# Fitting a minibinder to a DUF1657 helical surface

How can a small protein cover a long strip of nonpolar side chains while also accommodating the polar and charged groups along its edges? That was the problem posed by the helices of a DUF1657 domain-containing protein from Bacillota. All structures here were computed, so every effect on binding should be read as a prediction rather than a measurement.

Target sequence: MTVASKVKQAFASLKTAQSQIEQYSWYHPDEQAKEHFQTSKHDLQSIIEDMEQRIKEIEFEEPQFKGF

Starting binder, 81 residues: SKNTENQLKVMLIALTAAVFLIKKAKSPTQALIILETVVSILSYVLDAIKASKEEPLTDEDVEEVEETVQEKVDDTLEAIN

Folding the sequences together gives this model.
């Protein structure tokens, strides 16, 4: 298993974990904390998208890193 | 290339740490702390990857990333205890 394949598996795991952690924001008693939670979720998603874009660039430029 | 391989390694370090931390969340307060740390770890690594276009990542840089990420993980585990 290559480093690139391990990274893709880790992204899948993170996306699953992201949906699990989101449930906690629905039950937080403090409205300010809920707002911080939503901001952090948005930032996390943006970062994930940027990292996935870098992986796509790597696969295009250096095909030897495409999946295993 | 070596730079590309090191980019992938630091991504893996950050993502593995993020998943590990998220699985530790057992309350809404812990989840918020963990989520903020996860964003910090991933932002740190993404910034390093972006900077590597000008100064390629060395093996020593990967080691430094691993140490920095571990410190953030350890600090977070202490904070949620």
């Amino acid at each position: 298993m290559t480093v690139a394949s391990k990274v893709k598996q880790a992204f899948a795991s993170l996306k699953t974990a992201q949906s699990q952690i989101e449930q906690y924001s629905w039950y937080h008693p403090d409205e300010q904390a809920k707002e911080h939670f939503q901001t952090s979720k948005h930032d996390l998603q943006s970062i994930i998208e940027d990292m996935e874009q870098r992986i796509k660039e790597i696969e295009f430029e250096e095909p030897q890193f495409k999946g295993f | 290339s070596k730079n590309t391989e090191n980019q992938l390694k630091v991504m893996l370090i950050a993502l593995t740490a993020a998943v590990f931390l998220i699985k530790k969340a057992k309350s809404p307060t812990q989840a918020l702390i963990i989520l903020e740390t996860v964003v910090s770890i991933l932002s740190y690594v993404l910034d390093a990857i972006k900077a590597s276009k000008e100064e390629p990542l060395t093996d020593e840089d990967v080691e430094e990333v691993e140490e920095t990420v571990q410190e953030k993980v350890d600090d977070t585990l202490e904070a949620i205890n």

The binder met the target through helices 1 and 2. Each variant was made from, and compared with, the best design so far, called the working design. Residues belong to the binder unless marked as the target's.

## Variant 1

With p.Leu8Asp + p.Val19Met + p.Ile49Met, the modelled interaction got weaker. In helix 1, Leu8 had lain against target Ala4, Val7, Ile58 and Phe65, and Val19 against target Ser13 and Leu14. Ile49 in helix 2 had met target Arg54. The variant could not be placed reliably, but burying a charge at position 8 was a plausible cost.

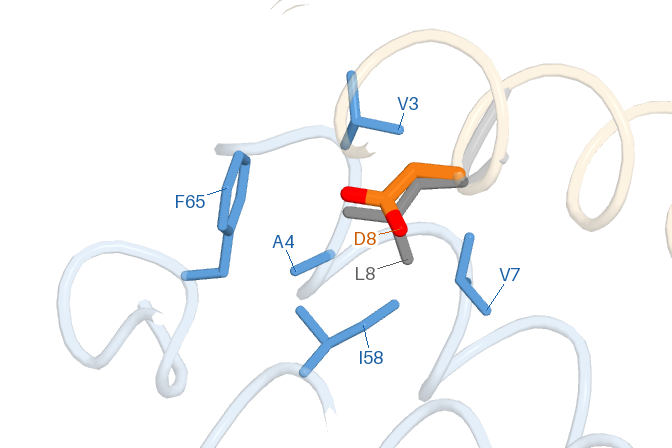
The p.Leu8Asp site overlaid on the earlier pose, with the old side chain gray, the new one orange, and target Val3, Ala4, Val7, Ile58 and Phe65 blue. In every panel, a dashed line is a polar contact in that particular model; some don't hold up in repeat predictions, and the text doesn't count them.

## Variant 2

The pair p.Leu8Met + p.Ala31Glu left the modelled interaction about the same. Methionine, flexible and nonpolar, kept leucine's partners. In helix 2, Glu31 touched target Ile21, Tyr24 and Phe37 as alanine had, perhaps using its methylene groups while its charge stayed exposed.

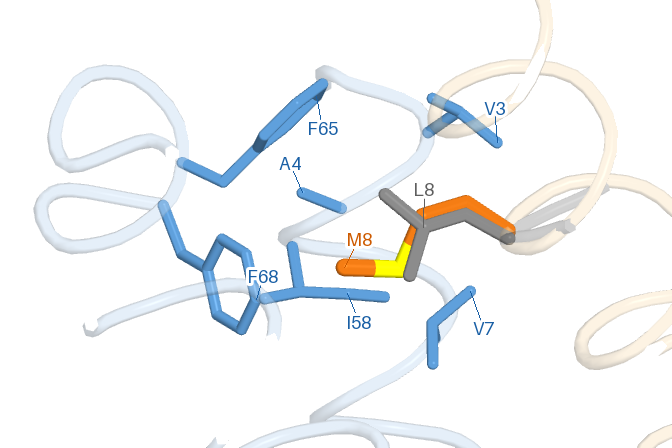
The p.Leu8Met site among target Val3, Ala4, Val7, Ile58, Phe65 and Phe68.

## Variant 3

After p.Ile49Pro + p.Asp75Glu, the modelled interaction got stronger, and this became the working design. Pro49 gave up the contact with target Arg54, while position 75 in helix 3 had no lasting target contact in either form. Elsewhere, Met11 and Leu15 reached target Met51, but other contacts disappeared. Proline usually disturbs helices, and these shifts did not clearly explain the gain.

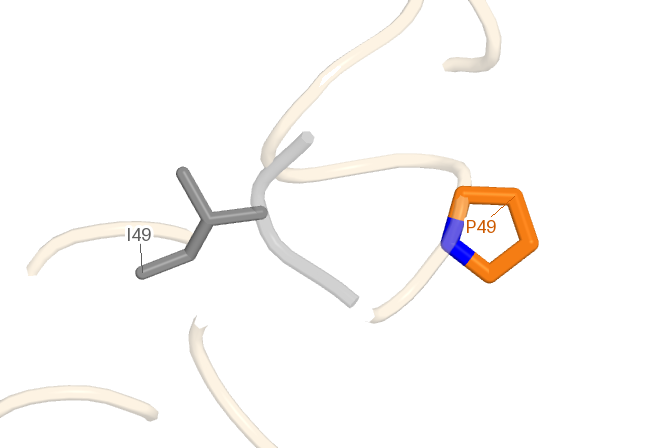
The p.Ile49Pro site, with the old binder overlaid on the new pose and no target residue near enough to draw.

## Variant 4

Introducing p.Lys26Glu + p.Ala31Val made little difference to the modelled interaction. Loop position 26 only grazed target Tyr24 with either charge. Val31 still rested on target Tyr24 and Phe37, although the backbone hydrogen bond from Ala25 to that tyrosine was lost.

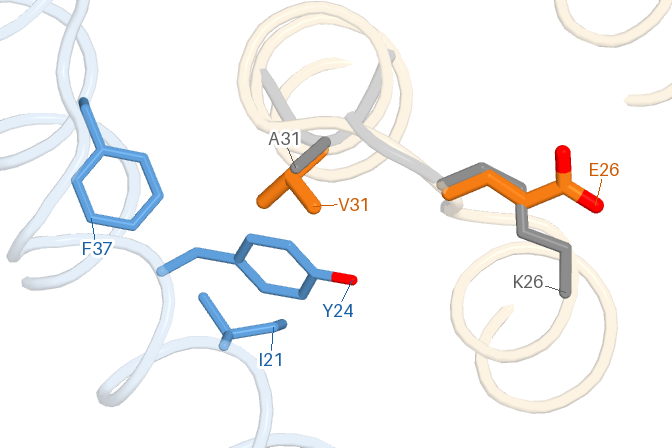
The p.Lys26Glu + p.Ala31Val sites with target Ile21, Tyr24 and Phe37.

## Variant 5

The substitutions p.Leu8Phe + p.Leu42Asp weakened the modelled interaction. Phe8 exchanged target Phe65 for target Ile55. In helix 2, Asp42 stayed beside target Ile47 and Met51, nonpolar neighbours that probably could not repay the cost of stripping water from a carboxylate.

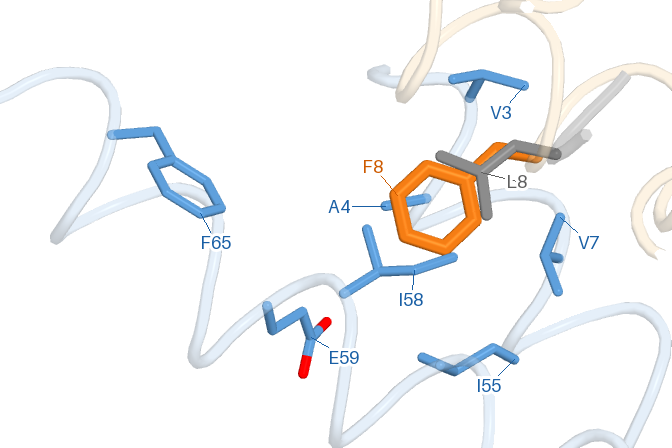
The p.Leu8Phe site near target Val3, Ala4, Val7, Ile55, Ile58 and Phe65.

## Variant 6

With p.Leu15Phe + p.Val19Thr + p.Glu36Asp, the modelled interaction held roughly steady. In helix 1, Phe15 kept target Ala10, Phe11, Leu14 and Met51 as partners and added target Val7 and Ile55. Thr19 lost its packing against target Leu14, while Asp36 in helix 2 added a hydrogen bond to target Ser40. Gains and losses may have cancelled.

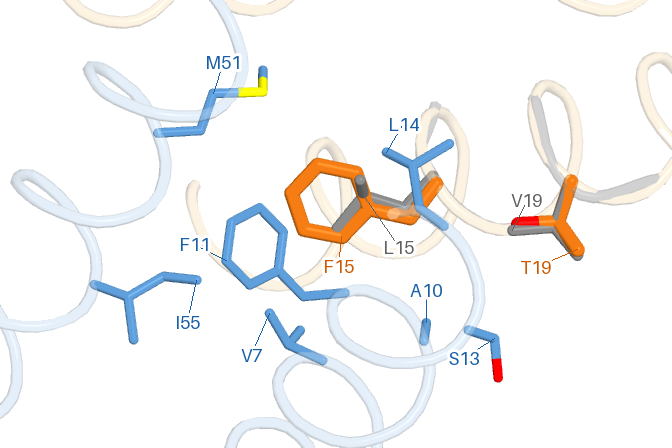
The p.Leu15Phe + p.Val19Thr sites with target Val7, Ala10, Phe11, Ser13, Leu14, Met51 and Ile55.

## Variant 7

Combining p.Thr4Ser + p.Leu15Phe left the modelled interaction essentially unchanged. Early in helix 1, Ser4 preserved the hydrogen bond to target Glu62 but, lacking threonine's methyl group, no longer touched target Ile58. Phe15 again reached further than leucine, so broader contact at one position did not guarantee an overall gain.

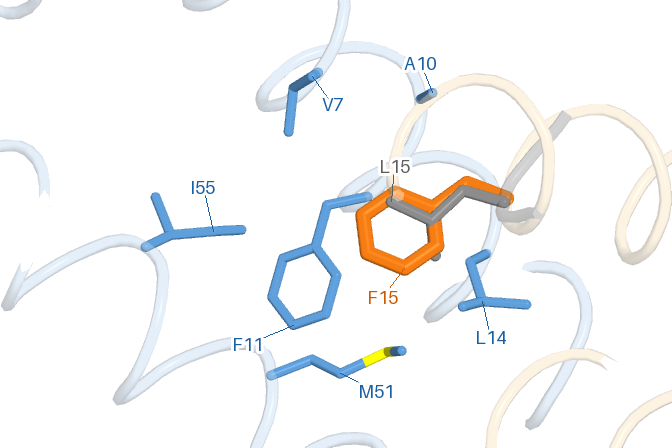
The p.Leu15Phe site against target Val7, Ala10, Phe11, Leu14, Met51 and Ile55.

## Variant 8

Under p.Ala18Leu + p.Lys26Leu, the modelled interaction became much weaker. Ala18 in helix 1 had only brushed target Leu14, whereas Leu18 pressed against it. Position 26 remained peripheral. Ala31 lost target Ile21 and Val39 lost target Leu44, suggesting that the added bulk disturbed neighbouring packing.

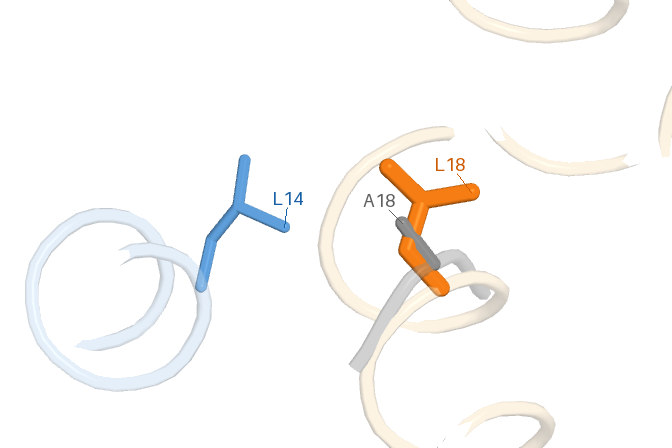
The p.Ala18Leu site beside target Leu14.

## Variant 9

The pair p.Lys9Tyr + p.Leu32Ile gave a weaker modelled interaction. Position 9 in helix 1 scarcely reached target Val3 with either side chain. In helix 2, Ile32 retained target Ala33 and Phe37 but lost target His36. Branching nearer the backbone may have fitted this spot less well.

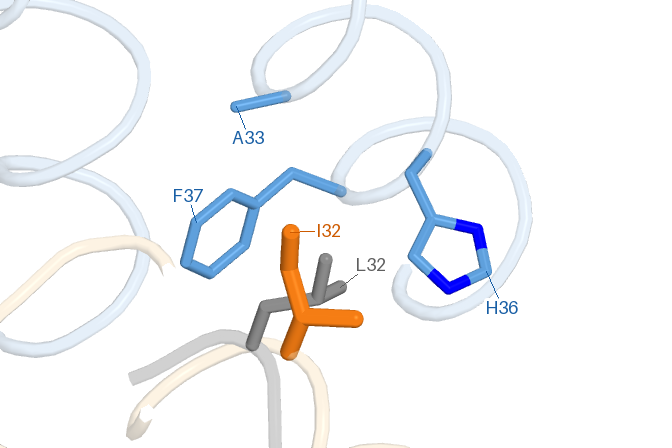
The p.Leu32Ile site with target Ala33, His36 and Phe37.

## Variant 10

With p.Leu12Ala + p.Val39Ile, the modelled interaction weakened. Shortening residue 12 in helix 1 kept its contact with target Lys6 but removed that with target Val7. In helix 2, Ile39 retained target Leu44 and traded target Asp43 for target Ser40 and Ile47. The lost leucine surface may have outweighed any benefit from isoleucine.

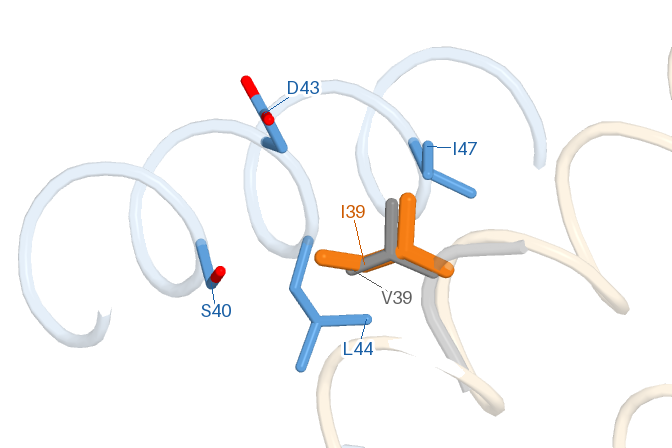
The p.Val39Ile site among target Ser40, Asp43, Leu44 and Ile47.

## Variant 11

The substitutions p.Glu36Gln + p.Leu42Val made the modelled interaction far weaker. Glu36 had hydrogen-bonded to target His36, and Leu42 had covered target Ile47 and Met51. No dependable arrangement of the complex emerged, so the lost charge and the shorter side chain both remained possible causes.

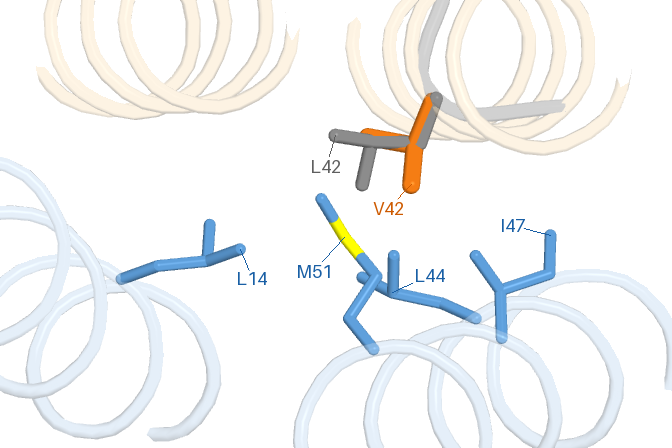
The p.Leu42Val site with target Leu14, Leu44, Ile47 and Met51.

## Variant 12

Together, p.Leu15Phe + p.Ile22Leu + p.Val39Ile strengthened the modelled interaction, and all three entered the working design. Phe15 extended to target Val7 and Ile55, Ile39 reached target Ser40 and Ile47, and Leu22 in helix 1 kept target Ala17 and Ile21. Fuller nonpolar packing was a plausible explanation. However, Phe15 and Ile39 had each appeared in variants that brought no gain, and Leu22 was never tested alone.

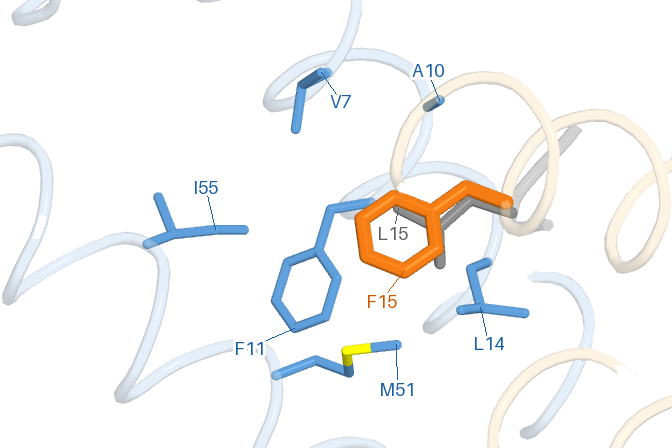
The p.Leu15Phe site surrounded by target Val7, Ala10, Phe11, Leu14, Met51 and Ile55.

## Variant 13

After p.Leu32Phe + p.Leu46His, the modelled interaction was weaker. Phe32 met target His36 and Phe37 just as leucine had, finding no new partner. Further along helix 2, Leu46 had rested on target Met51, which the more polar histidine only skimmed, probably leaving it less well covered.

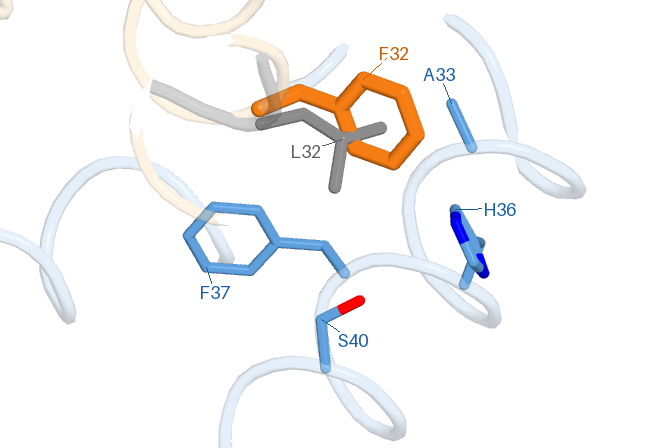
The p.Leu32Phe site near target Ala33, His36, Phe37 and Ser40.

## Variant 14

Introducing p.Ile39Thr + p.Leu42Val sharply weakened the modelled interaction. Thr39 made only glancing contact with target Ser40, Leu44 and Ile47, where isoleucine had packed. Val42 kept target Ile47 and Met51 and added target Leu44. Both Val42 variants thus fared very poorly, possibly reflecting valine's shorter reach or lower helix preference, though each carried another substitution.

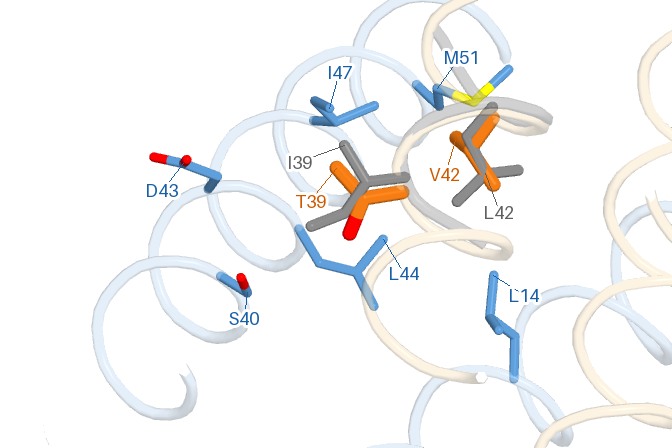
The p.Ile39Thr + p.Leu42Val sites with target Leu14, Ser40, Asp43, Leu44, Ile47 and Met51.

## Variant 15

With p.Val19Thr + p.Pro49Ile, the modelled interaction grew stronger, giving a new working design. Thr19 stayed against target Ser13 and formed a hydrogen bond to the backbone of target Leu14, which valine's side chain could not do. The restored Ile49 regained target Arg54. Either could have helped, but context seemed to matter: Thr19 lacked that bond in variant 6, and removing Ile49 had accompanied a gain in variant 3.

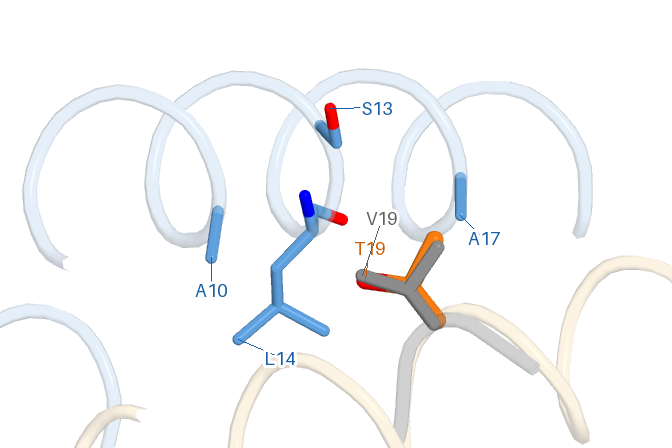
The p.Val19Thr site beside target Ala10, Ser13, Leu14 and Ala17.

## Variant 16

The pair p.Ala18Ser + p.Leu35Phe produced a much weaker modelled interaction. Leu35 in helix 2 had nestled among target Phe37, Ser40 and Leu44, while Ala18 lay near target Leu14. The new pose was too uncertain to interpret. Crowding by the ring or a hydroxyl in nonpolar surroundings might have been responsible.

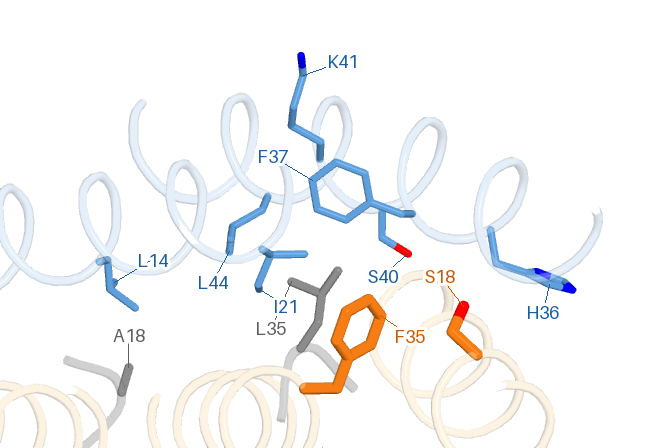
The p.Ala18Ser + p.Leu35Phe sites with target Leu14, Ile21, Phe37, Ser40 and Leu44.

## Variant 17

Under p.Thr4Tyr + p.Leu12Val + p.Leu46Pro, the modelled interaction got far weaker. Tyr4 reached target Glu61 but lost the hydrogen bond to target Glu62, while Val12 kept leucine's partners. Pro46 lost target Asp50 and may have distorted helix 2. Phe15 also parted from target Val7 and Ile55, suggesting a wider disturbance.

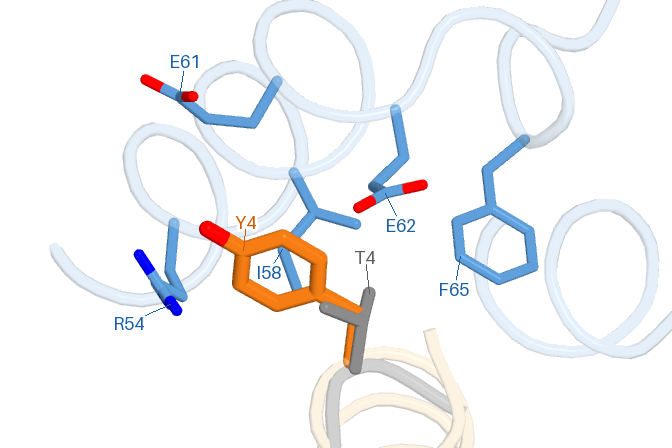
The p.Thr4Tyr site among target Arg54, Ile58, Glu61, Glu62 and Phe65.

## What this target wants from a binder

Variant 15 was the best design overall, with a modelled interaction far stronger than the starting binder's. It carried p.Leu15Phe + p.Val19Thr + p.Ile22Leu + p.Val39Ile + p.Asp75Glu, position 49 having returned to isoleucine.

Final binder: SKNTENQLKVMLIAFTAATFLLKKAKSPTQALIILETVISILSYVLDAIKASKEEPLTDEDVEEVEETVQEKVDETLEAIN

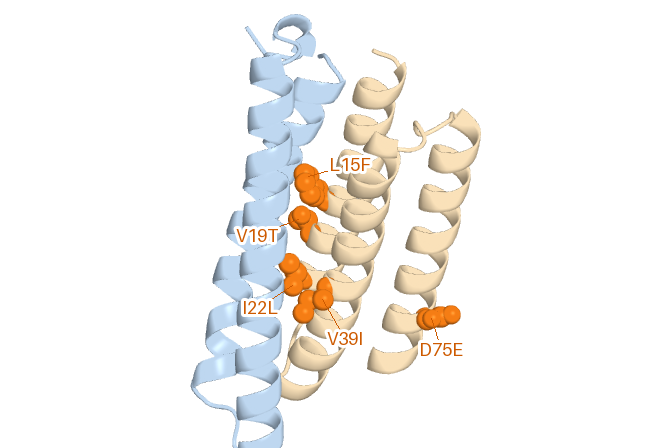
The final complex, with the target pale blue, the binder pale orange and side chains that differ from the start as orange spheres.

The predictions favor a continuous nonpolar face: Leu8, Met11, Leu12, Phe15 and Leu22 on helix 1, and Leu32, Leu35, Ile39, Leu42 and Leu46 on helix 2. They favor polar groups that have partners, pairing Thr4 with target Glu62, Gln7 with target Arg54, Thr19 with the backbone of target Leu14, and Glu36 with target His36. Position 31 appeared more tolerant.

Because substitutions always came in groups, each warning is an inference. The predictions disfavor aspartate at 8 or 42, shorter or more polar side chains at 12, 39 and 42, histidine or proline at 46, and the tested replacements for Ala18, Leu32 and Leu35.